# Designing a minibinder against the ferric uptake regulator

The target is the ferric uptake regulator (Fur family) from Cyclobacterium.

Target sequence: MNVDRLKEKITSKGMKFTHQRLVIYRSLCNSQDHPTAEMVYNQITEENPSISMGTVYKTLESFVNAGILQKFRDDQGLMRFDPVMETHSHLYCNESSDIRDYKNPDLEELLHTFFKENQIDGFEVEEVSLVIKGKTK

Starting binder sequence: GKPLKTDITKDELKELFIAAFDAEVARQKRRNGGRPLSEERLYEIFEEMLEVYSAIFRLLFGDEKPFQ

Computed backbone of the complex, before any changes:
């Protein structure tokens, strides 16, 4: 994920864009696994020795509170972190070519759960866009 | 009269939390023979200290989500 998109996610939630937030969030997005807080720390500490473990833990919590990161316990009881996947759904009318937004929290959760449980090998899903085509009744 | 106590800012309280967490981890690591703590134990320490920090934060500032 490029820096401009990372910056947009962070600032759209009211957080200031800082070096600490950039390197920590980028580490999450570049991880092939859903890392623990200690894994994130270990991934960044050589290049960022001024970032303490407490800063990493606090920053991850702030991302969760802002809604750009989720946390969950794995089957071994370890707390893991997962960037929130964005979803966009639109209704397209075949007859009029009108496009309308469609917001349904149940659909958004279904898509999130599907890609969390059915990871695409070598590919990080950042956004899912649906176009639902039909006609008005 | 004498000056009142300096009010702590949100940033100062956050920095105190970070420092306290790092110090507690180091303290428990020393009691663990210098070996790293488990990831589960590290997060448990964080959660315990976050509860206290959040209560203090809400008392002082009225916000429910202290980290910004």

All structures and binding outcomes here come from computation, and none from experiment.

## The loop and helices around target K58

The first mutant changes F to L at position 67, in the binder's C-terminal loop, where F67 rests against target K58, E61 and S62. The result is a large predicted gain, and this mutant becomes the working design. L67 touches the same residues, and binder Y43 adds a hydrogen bond to target E61. A smaller aliphatic side chain may fit this helical surface better than a rigid ring.

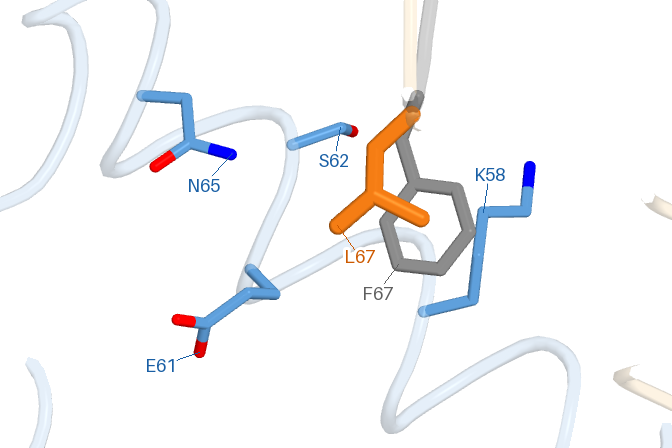
F to L at position 67, with the old side chain gray, the new one orange, and target K58, E61, S62 and N65 blue. In every panel, a dashed line is a polar contact in that particular model; the discussion ignores those that don't recur across predictions.

The next mutant combines E to Q at position 39 with F to Q at position 46, both in binder helix 2. E39 touches target T36 and L78, while F46 lies against target Y57, K58 and E61. Predicted binding is far weaker, and neither substitution is kept. The mutant has no reliable bound model. Replacing a hydrophobic ring with a polar amide is a plausible cause, but the two effects cannot be separated.

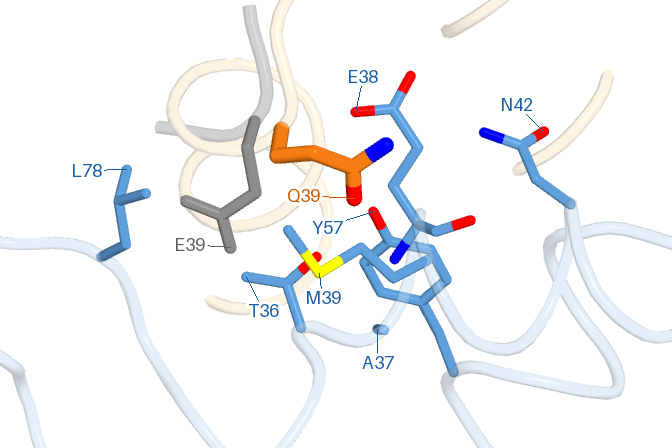
E to Q at position 39, overlaid on the earlier pose, with target T36, A37, E38, M39, N42, Y57 and L78.

D to T at position 22 comes with L to K at position 67. In binder helix 1, D22 hydrogen-bonds to target S52 and the backbone of G54, while L67 covers target K58, E61 and S62. The calculation strongly disfavors the pair and cannot place the binder with confidence. Threonine may fail to reproduce the aspartate's bonds, and lysine would bring a like charge toward target K58.

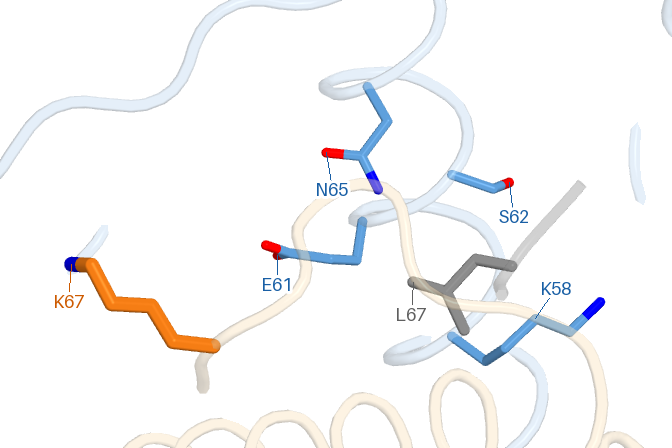
L to K at position 67, overlaid on the earlier pose, with target K58, E61, S62 and N65.

## The aromatic residues of helix 2

A single substitution, F to Y at position 46, adds a hydroxyl to the ring that meets target Y57, K58 and E61. This mutant underperforms badly in silico, and no dependable complex emerges. The site probably lacks either room for the hydroxyl or a partner to compensate for stripping away its water.

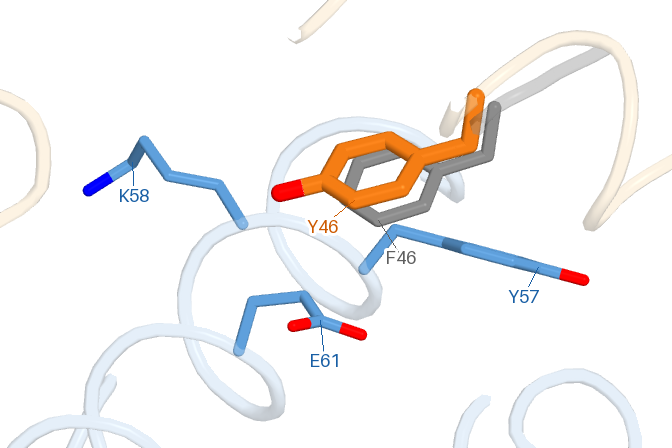
F to Y at position 46, beside target Y57, K58 and E61.

Another mutant pairs V to I at position 25 with F to L at position 46. V25, in helix 1, only grazes target M53, whereas F46 sits against target Y57, K58 and E61. A large predicted loss follows, with no trustworthy bound arrangement. Leucine is hydrophobic but may not replace the ring's broad, flat face, although crowding by the larger isoleucine could also contribute.

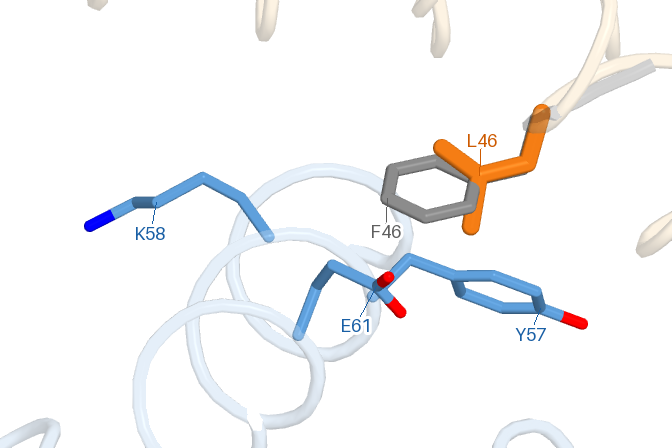
F to L at position 46, overlaid on the earlier pose, with target Y57, K58 and E61.

Y to F at position 43 and F to Y at position 46 together move a hydroxyl from one ring to the other. Y43 lies against target Y57, M79 and F81 and hydrogen-bonds to target E61 and K71; F46 shares the Y57 and E61 contacts. Predicted binding is much weaker, and the binder's placement is uncertain. Tyrosine at position 46 is already strongly disfavored alone, so this mutant says little about the Y43 hydroxyl.

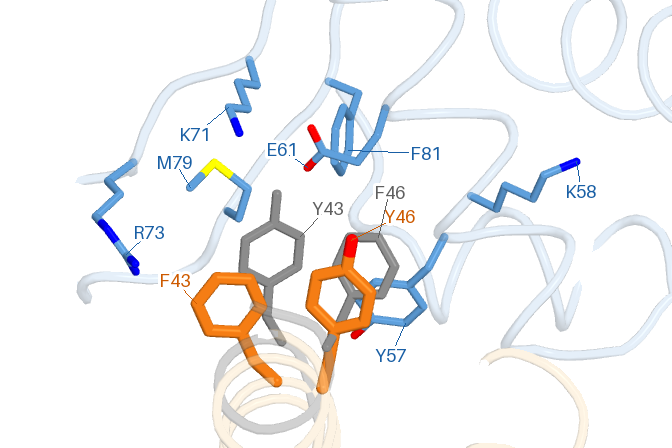
Y to F at position 43 and F to Y at position 46, with target Y57, K58, E61, K71, R73, M79 and F81.

## Helix 1 and the surface around target G54

I to A at position 18 is combined with L to F at position 67, which restores the starting loop residue. I18 contacts target G54, T55 and K58, and L67 contacts target K58, E61 and S62. The combination is expected to hurt, so the working design stays as it is.

A18 no longer reaches target T55, while F67 keeps the loop's contacts and adds a backbone hydrogen bond to target S62. Binder E15 gains a salt bridge to target K58, but binder K14 and F46 lose their packing there, and Y43 loses its bond to target E61. Given the first mutant, the returning phenylalanine is a reasonable suspect, though it is not isolated here.

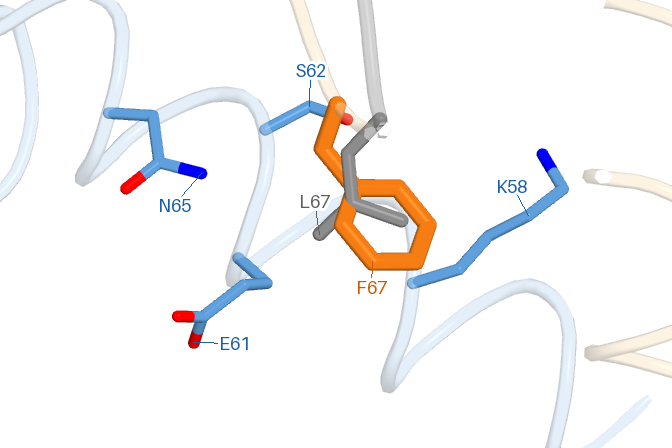
L to F at position 67, beside target K58, E61, S62 and N65.

F to E at position 21 replaces a ring that spans target M53, G54 and Y57. The calculation disfavors this heavily and finds no convincing way to seat the binder. The likely reason is that glutamate gives up hydrophobic packing and would bury a charge against a largely nonpolar patch.

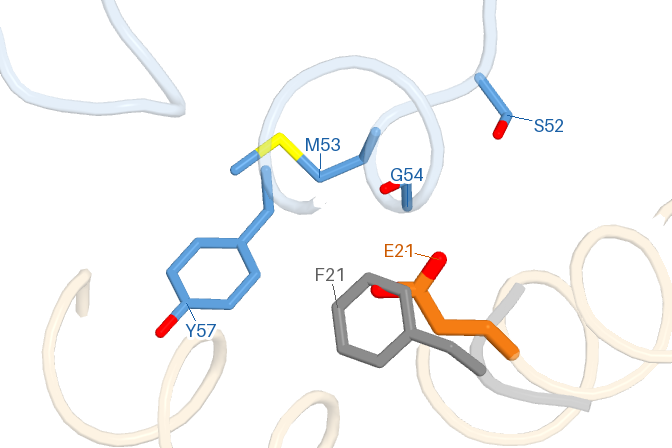
F to E at position 21, beside target S52, M53, G54 and Y57.

With I to N at position 18, a similarly sized side chain replaces the one touching target G54, T55 and K58. The predicted loss is large, and the bound geometry is unresolved. Polarity is the probable problem, since an amide pressed against this surface would shed water without necessarily finding new hydrogen bonds.

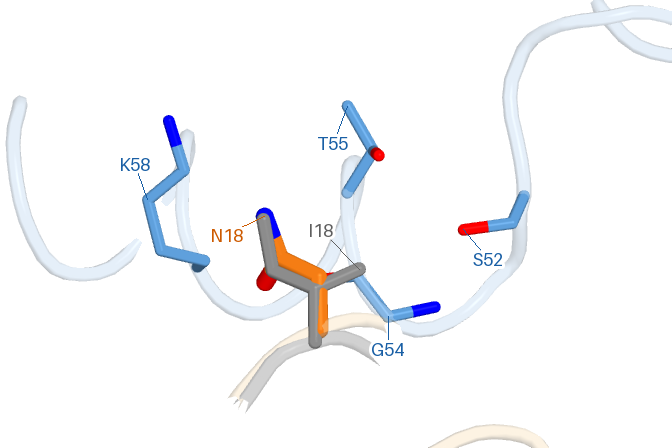
I to N at position 18, overlaid on the earlier pose, with target S52, G54, T55 and K58.

K to A at position 14 comes with F to L at position 17. K14 leans on target K58, putting two positive charges close together, and F17 makes only a glancing contact with the same lysine. This mutant outperforms the working design in silico, and both substitutions are carried forward.

A14 now hardly reaches target K58, L17 settles against it, and binder Q68 gains a backbone hydrogen bond to target R21. Reduced repulsion, better packing or both could account for the result.

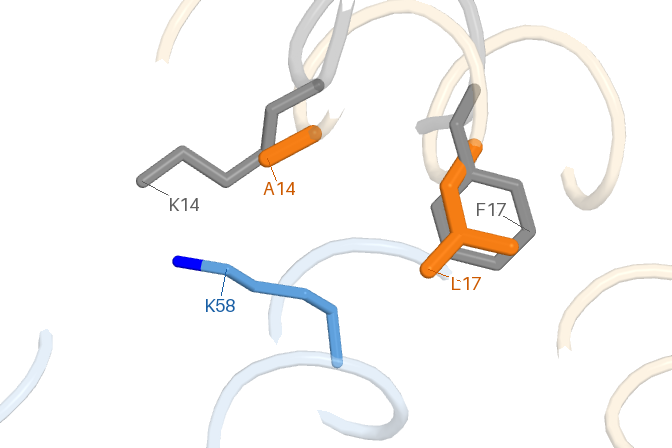
K to A at position 14 and F to L at position 17, beside target K58.

## Helix 2 along target E38 and Y57

The next pair is E to L at position 39 and Y to F at position 43. In the current model, E39 touches target T36 and L78, hydrogen-bonds to target Y57 and sits near the like charge of target E38. Y43 packs with target Y57, M79 and F81 and bonds to target E61 and K71.

Predicted binding is far weaker, with no credible complex to inspect. Phenylalanine cannot make the hydroxyl's hydrogen bonds, which may explain the loss, but leucine at position 39 could share the blame.

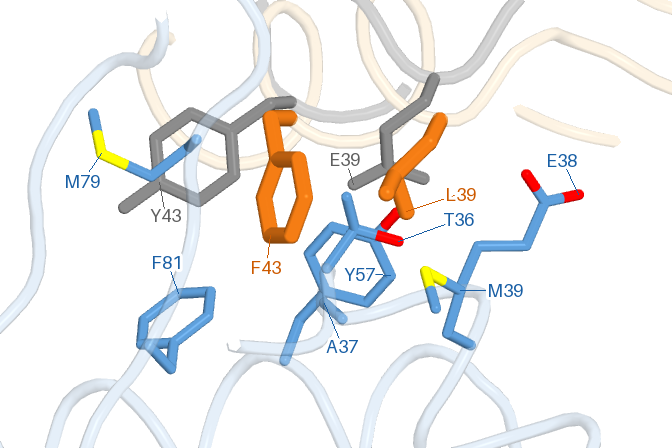
Y to F at position 43 and E to L at position 39, overlaid on the earlier pose, with target T36, A37, E38, M39, Y57, M79 and F81.

I to A at position 18 now appears with E to S at position 39. I18 touches target G54, T55 and K58, while E39 contacts target T36, Y57 and L78 close to E38. The calculation favors this mutant, which becomes the working design.

A18 retains contact with target G54 and K58, and S39 only brushes target T36, E38 and L78. Binder E15 forms a salt bridge with target K58, and binder P66 adds a backbone hydrogen bond to target N65. That bridge appears in both mutants containing A18, suggesting that alanine makes room for it. Serine may also ease repulsion from target E38; glutamine and leucine remove that charge too, but their companion substitutions could mask any benefit. Neither A18 nor S39 can be credited alone.

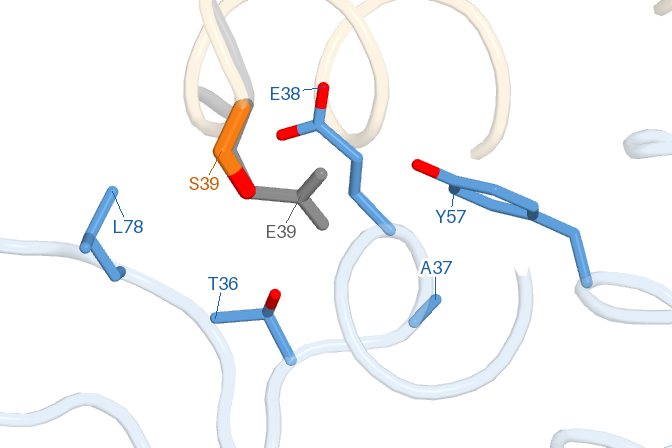
E to S at position 39, beside target T36, A37, E38, Y57 and L78.

F to E at position 46 puts a carboxylate where the ring meets target Y57, K58 and E61. It is expected to hurt greatly, and the binder finds no well-defined position. Any attraction to target K58 is presumably outweighed by lost packing and repulsion from target E61. Together with the glutamine, tyrosine and leucine mutants, this points to a site suited to an unsubstituted aromatic ring.

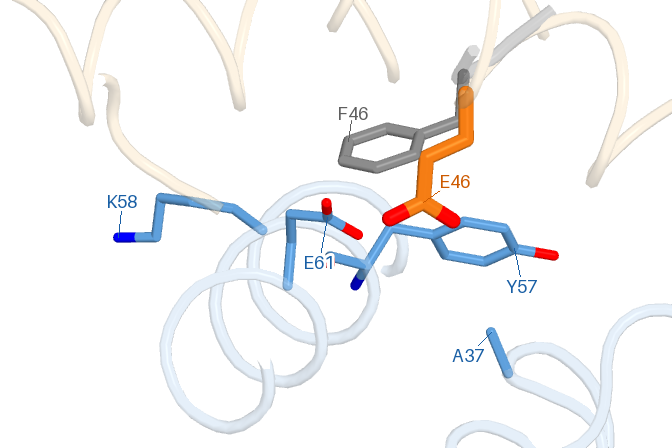
F to E at position 46, overlaid on the earlier pose, with target A37, Y57, K58 and E61.

## The rim of the interface

K to E at position 65 reverses the charge of a binder loop residue that only skims target N65. Predicted binding is essentially unchanged, and the working design keeps K65. The glutamate makes the same marginal contact, so charge seems to matter little here.

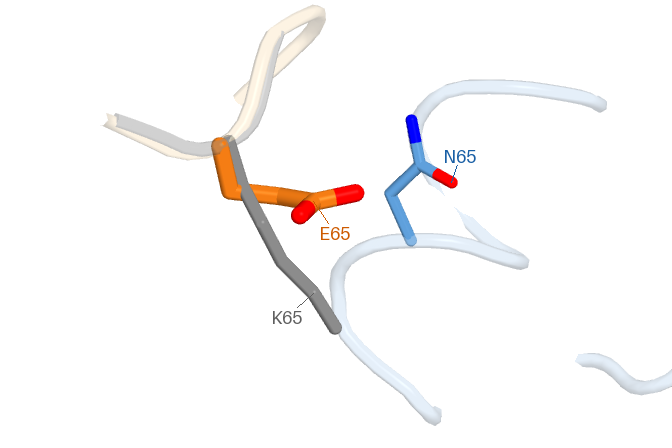
K to E at position 65, beside target N65.

L to W at position 17 and E to W at position 47 introduce two large rings. In the working design, L17 now touches target K58 only lightly, and E47 forms a salt bridge with target R73. The mutant underperforms by a wide margin in silico.

W17 lies against target G54 and K58, and W47 trades its salt bridge for contact with target E61. Binder Y53 also reaches target K58. However, binder E15 and A18 lose their interactions with that lysine, and D22 loses its bond to target S52. The added bulk seems to displace interactions worth more than the new packing, though each tryptophan's share is unknown.

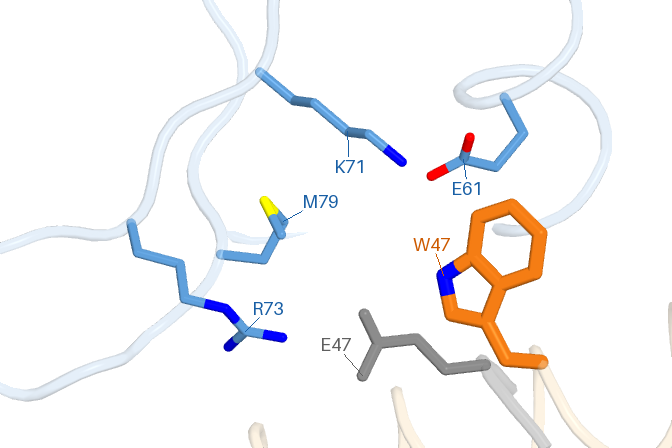
E to W at position 47, beside target E61, K71, R73 and M79.

L to K at position 42 is paired with L to M at position 50, both in helix 2. L42 rests on target E38 and M53, and L50 on target E61. The calculation rates the mutant about level with the working design, so both leucines stay. K42 gains a salt bridge to target E38 but loses target M53, M50 keeps its contact with target E61, and binder A14 packs against target K58. The new ion pair may simply offset the lost hydrophobic contact.

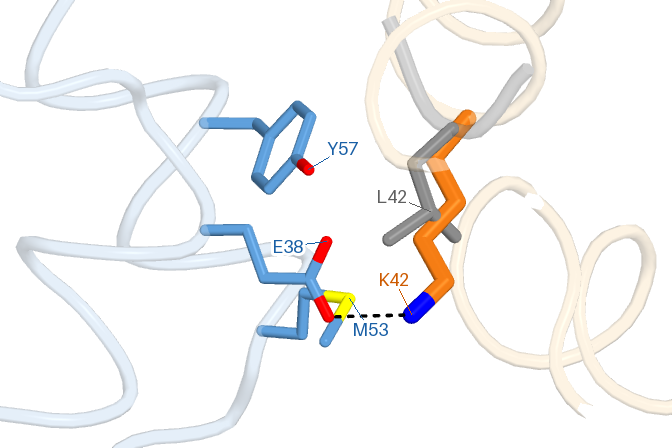
L to K at position 42, beside target E38, M53 and Y57.

## The two ends of the target's central contact helix

L to K at position 67 now appears alone, replacing the leucine that lies over target K58, E61 and S62. The outcome is a predicted loss, and L67 is retained. K67 holds no consistent contact with the target, and the hydrogen bonds from binder Y43 to target E61 and from binder P66 to target N65 disappear. Leucine probably anchors the loop, whereas a lysine near target K58 may prefer solvent.

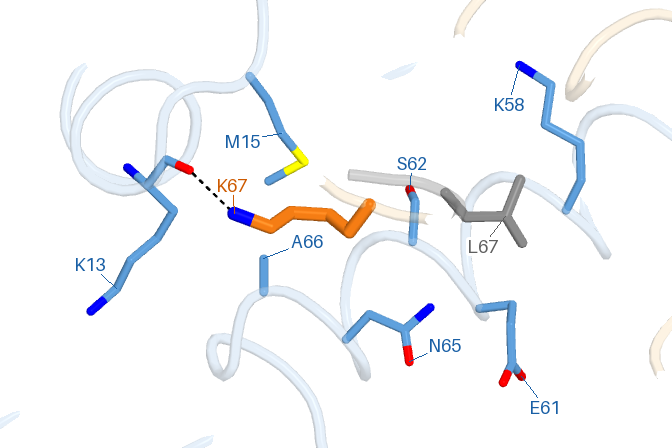
L to K at position 67, with target K13, M15, K58, E61, S62, N65 and A66.

D to A at position 22 removes the carboxylate that hydrogen-bonds to target S52 and the G54 backbone. Predicted binding is far weaker, and the model gives no reliable placement. Aspartate suits the start of a helix, where backbone NH groups lack partners, so D22 probably fixes the binder against this end of the target helix. That reading also fits the large predicted loss of the mutant containing T22.

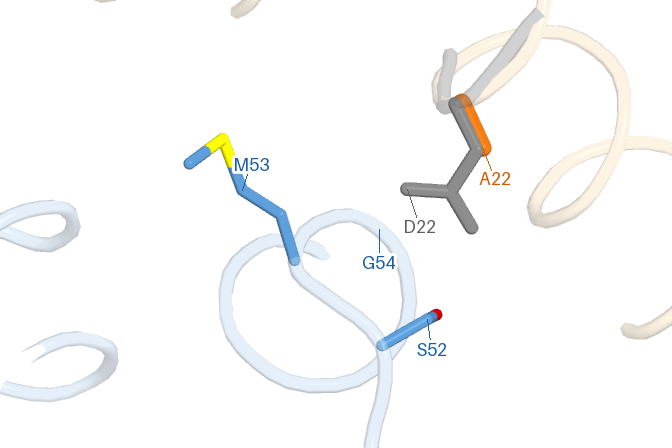
D to A at position 22, overlaid on the earlier pose, with target S52, M53 and G54.

## The interface as a whole

The best design of the series carries K to A at position 14, F to L at position 17, I to A at position 18, E to S at position 39 and F to L at position 67. Its predicted binding is far stronger than that of the starting design, and its interface is modelled with confidence.

Final binder sequence: GKPLKTDITKDELAELLAAAFDAEVARQKRRNGGRPLSSERLYEIFEEMLEVYSAIFRLLFGDEKPLQ

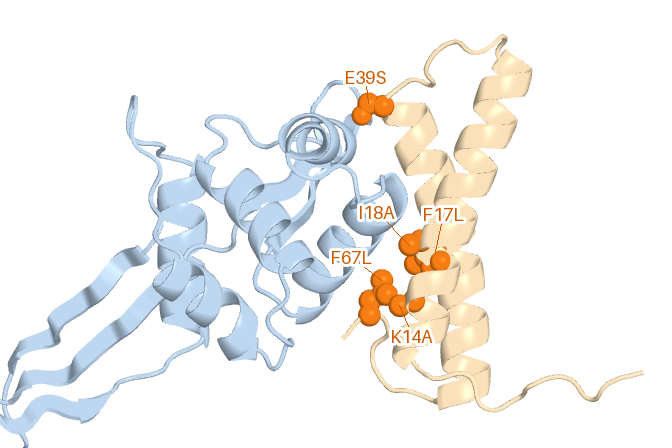
The whole final complex, with the target pale blue, the binder pale orange and the side chains that differ from the start as orange spheres.

The predictions favor an aromatic core around target Y57, made of binder F21, F46 and Y43. Position 46 appears to need phenylalanine, since even an added hydroxyl is strongly disfavored. Y43 supplies both packing and hydrogen bonds to target E61 and K71, although it is never varied alone. On either side of this core, the calculation prefers aspartate at position 22, bonded to target S52 and G54, and leucine at position 67, against target K58, E61 and S62.

Around target K58, the favored binder combination is a neutral A14, an aliphatic L17 and a small A18, with E15 providing a salt bridge. It comes with an uncharged S39 near target E38 and an acidic E47 opposite target R73. Binder positions 42, 50 and 65 appear more tolerant, at least of the substitutions tried.

The predictions argue against polar or charged replacements at binder positions 18, 21 and 46, against lysine or phenylalanine at position 67, against removing the D22 carboxylate, and against placing tryptophans at positions 17 and 47 together.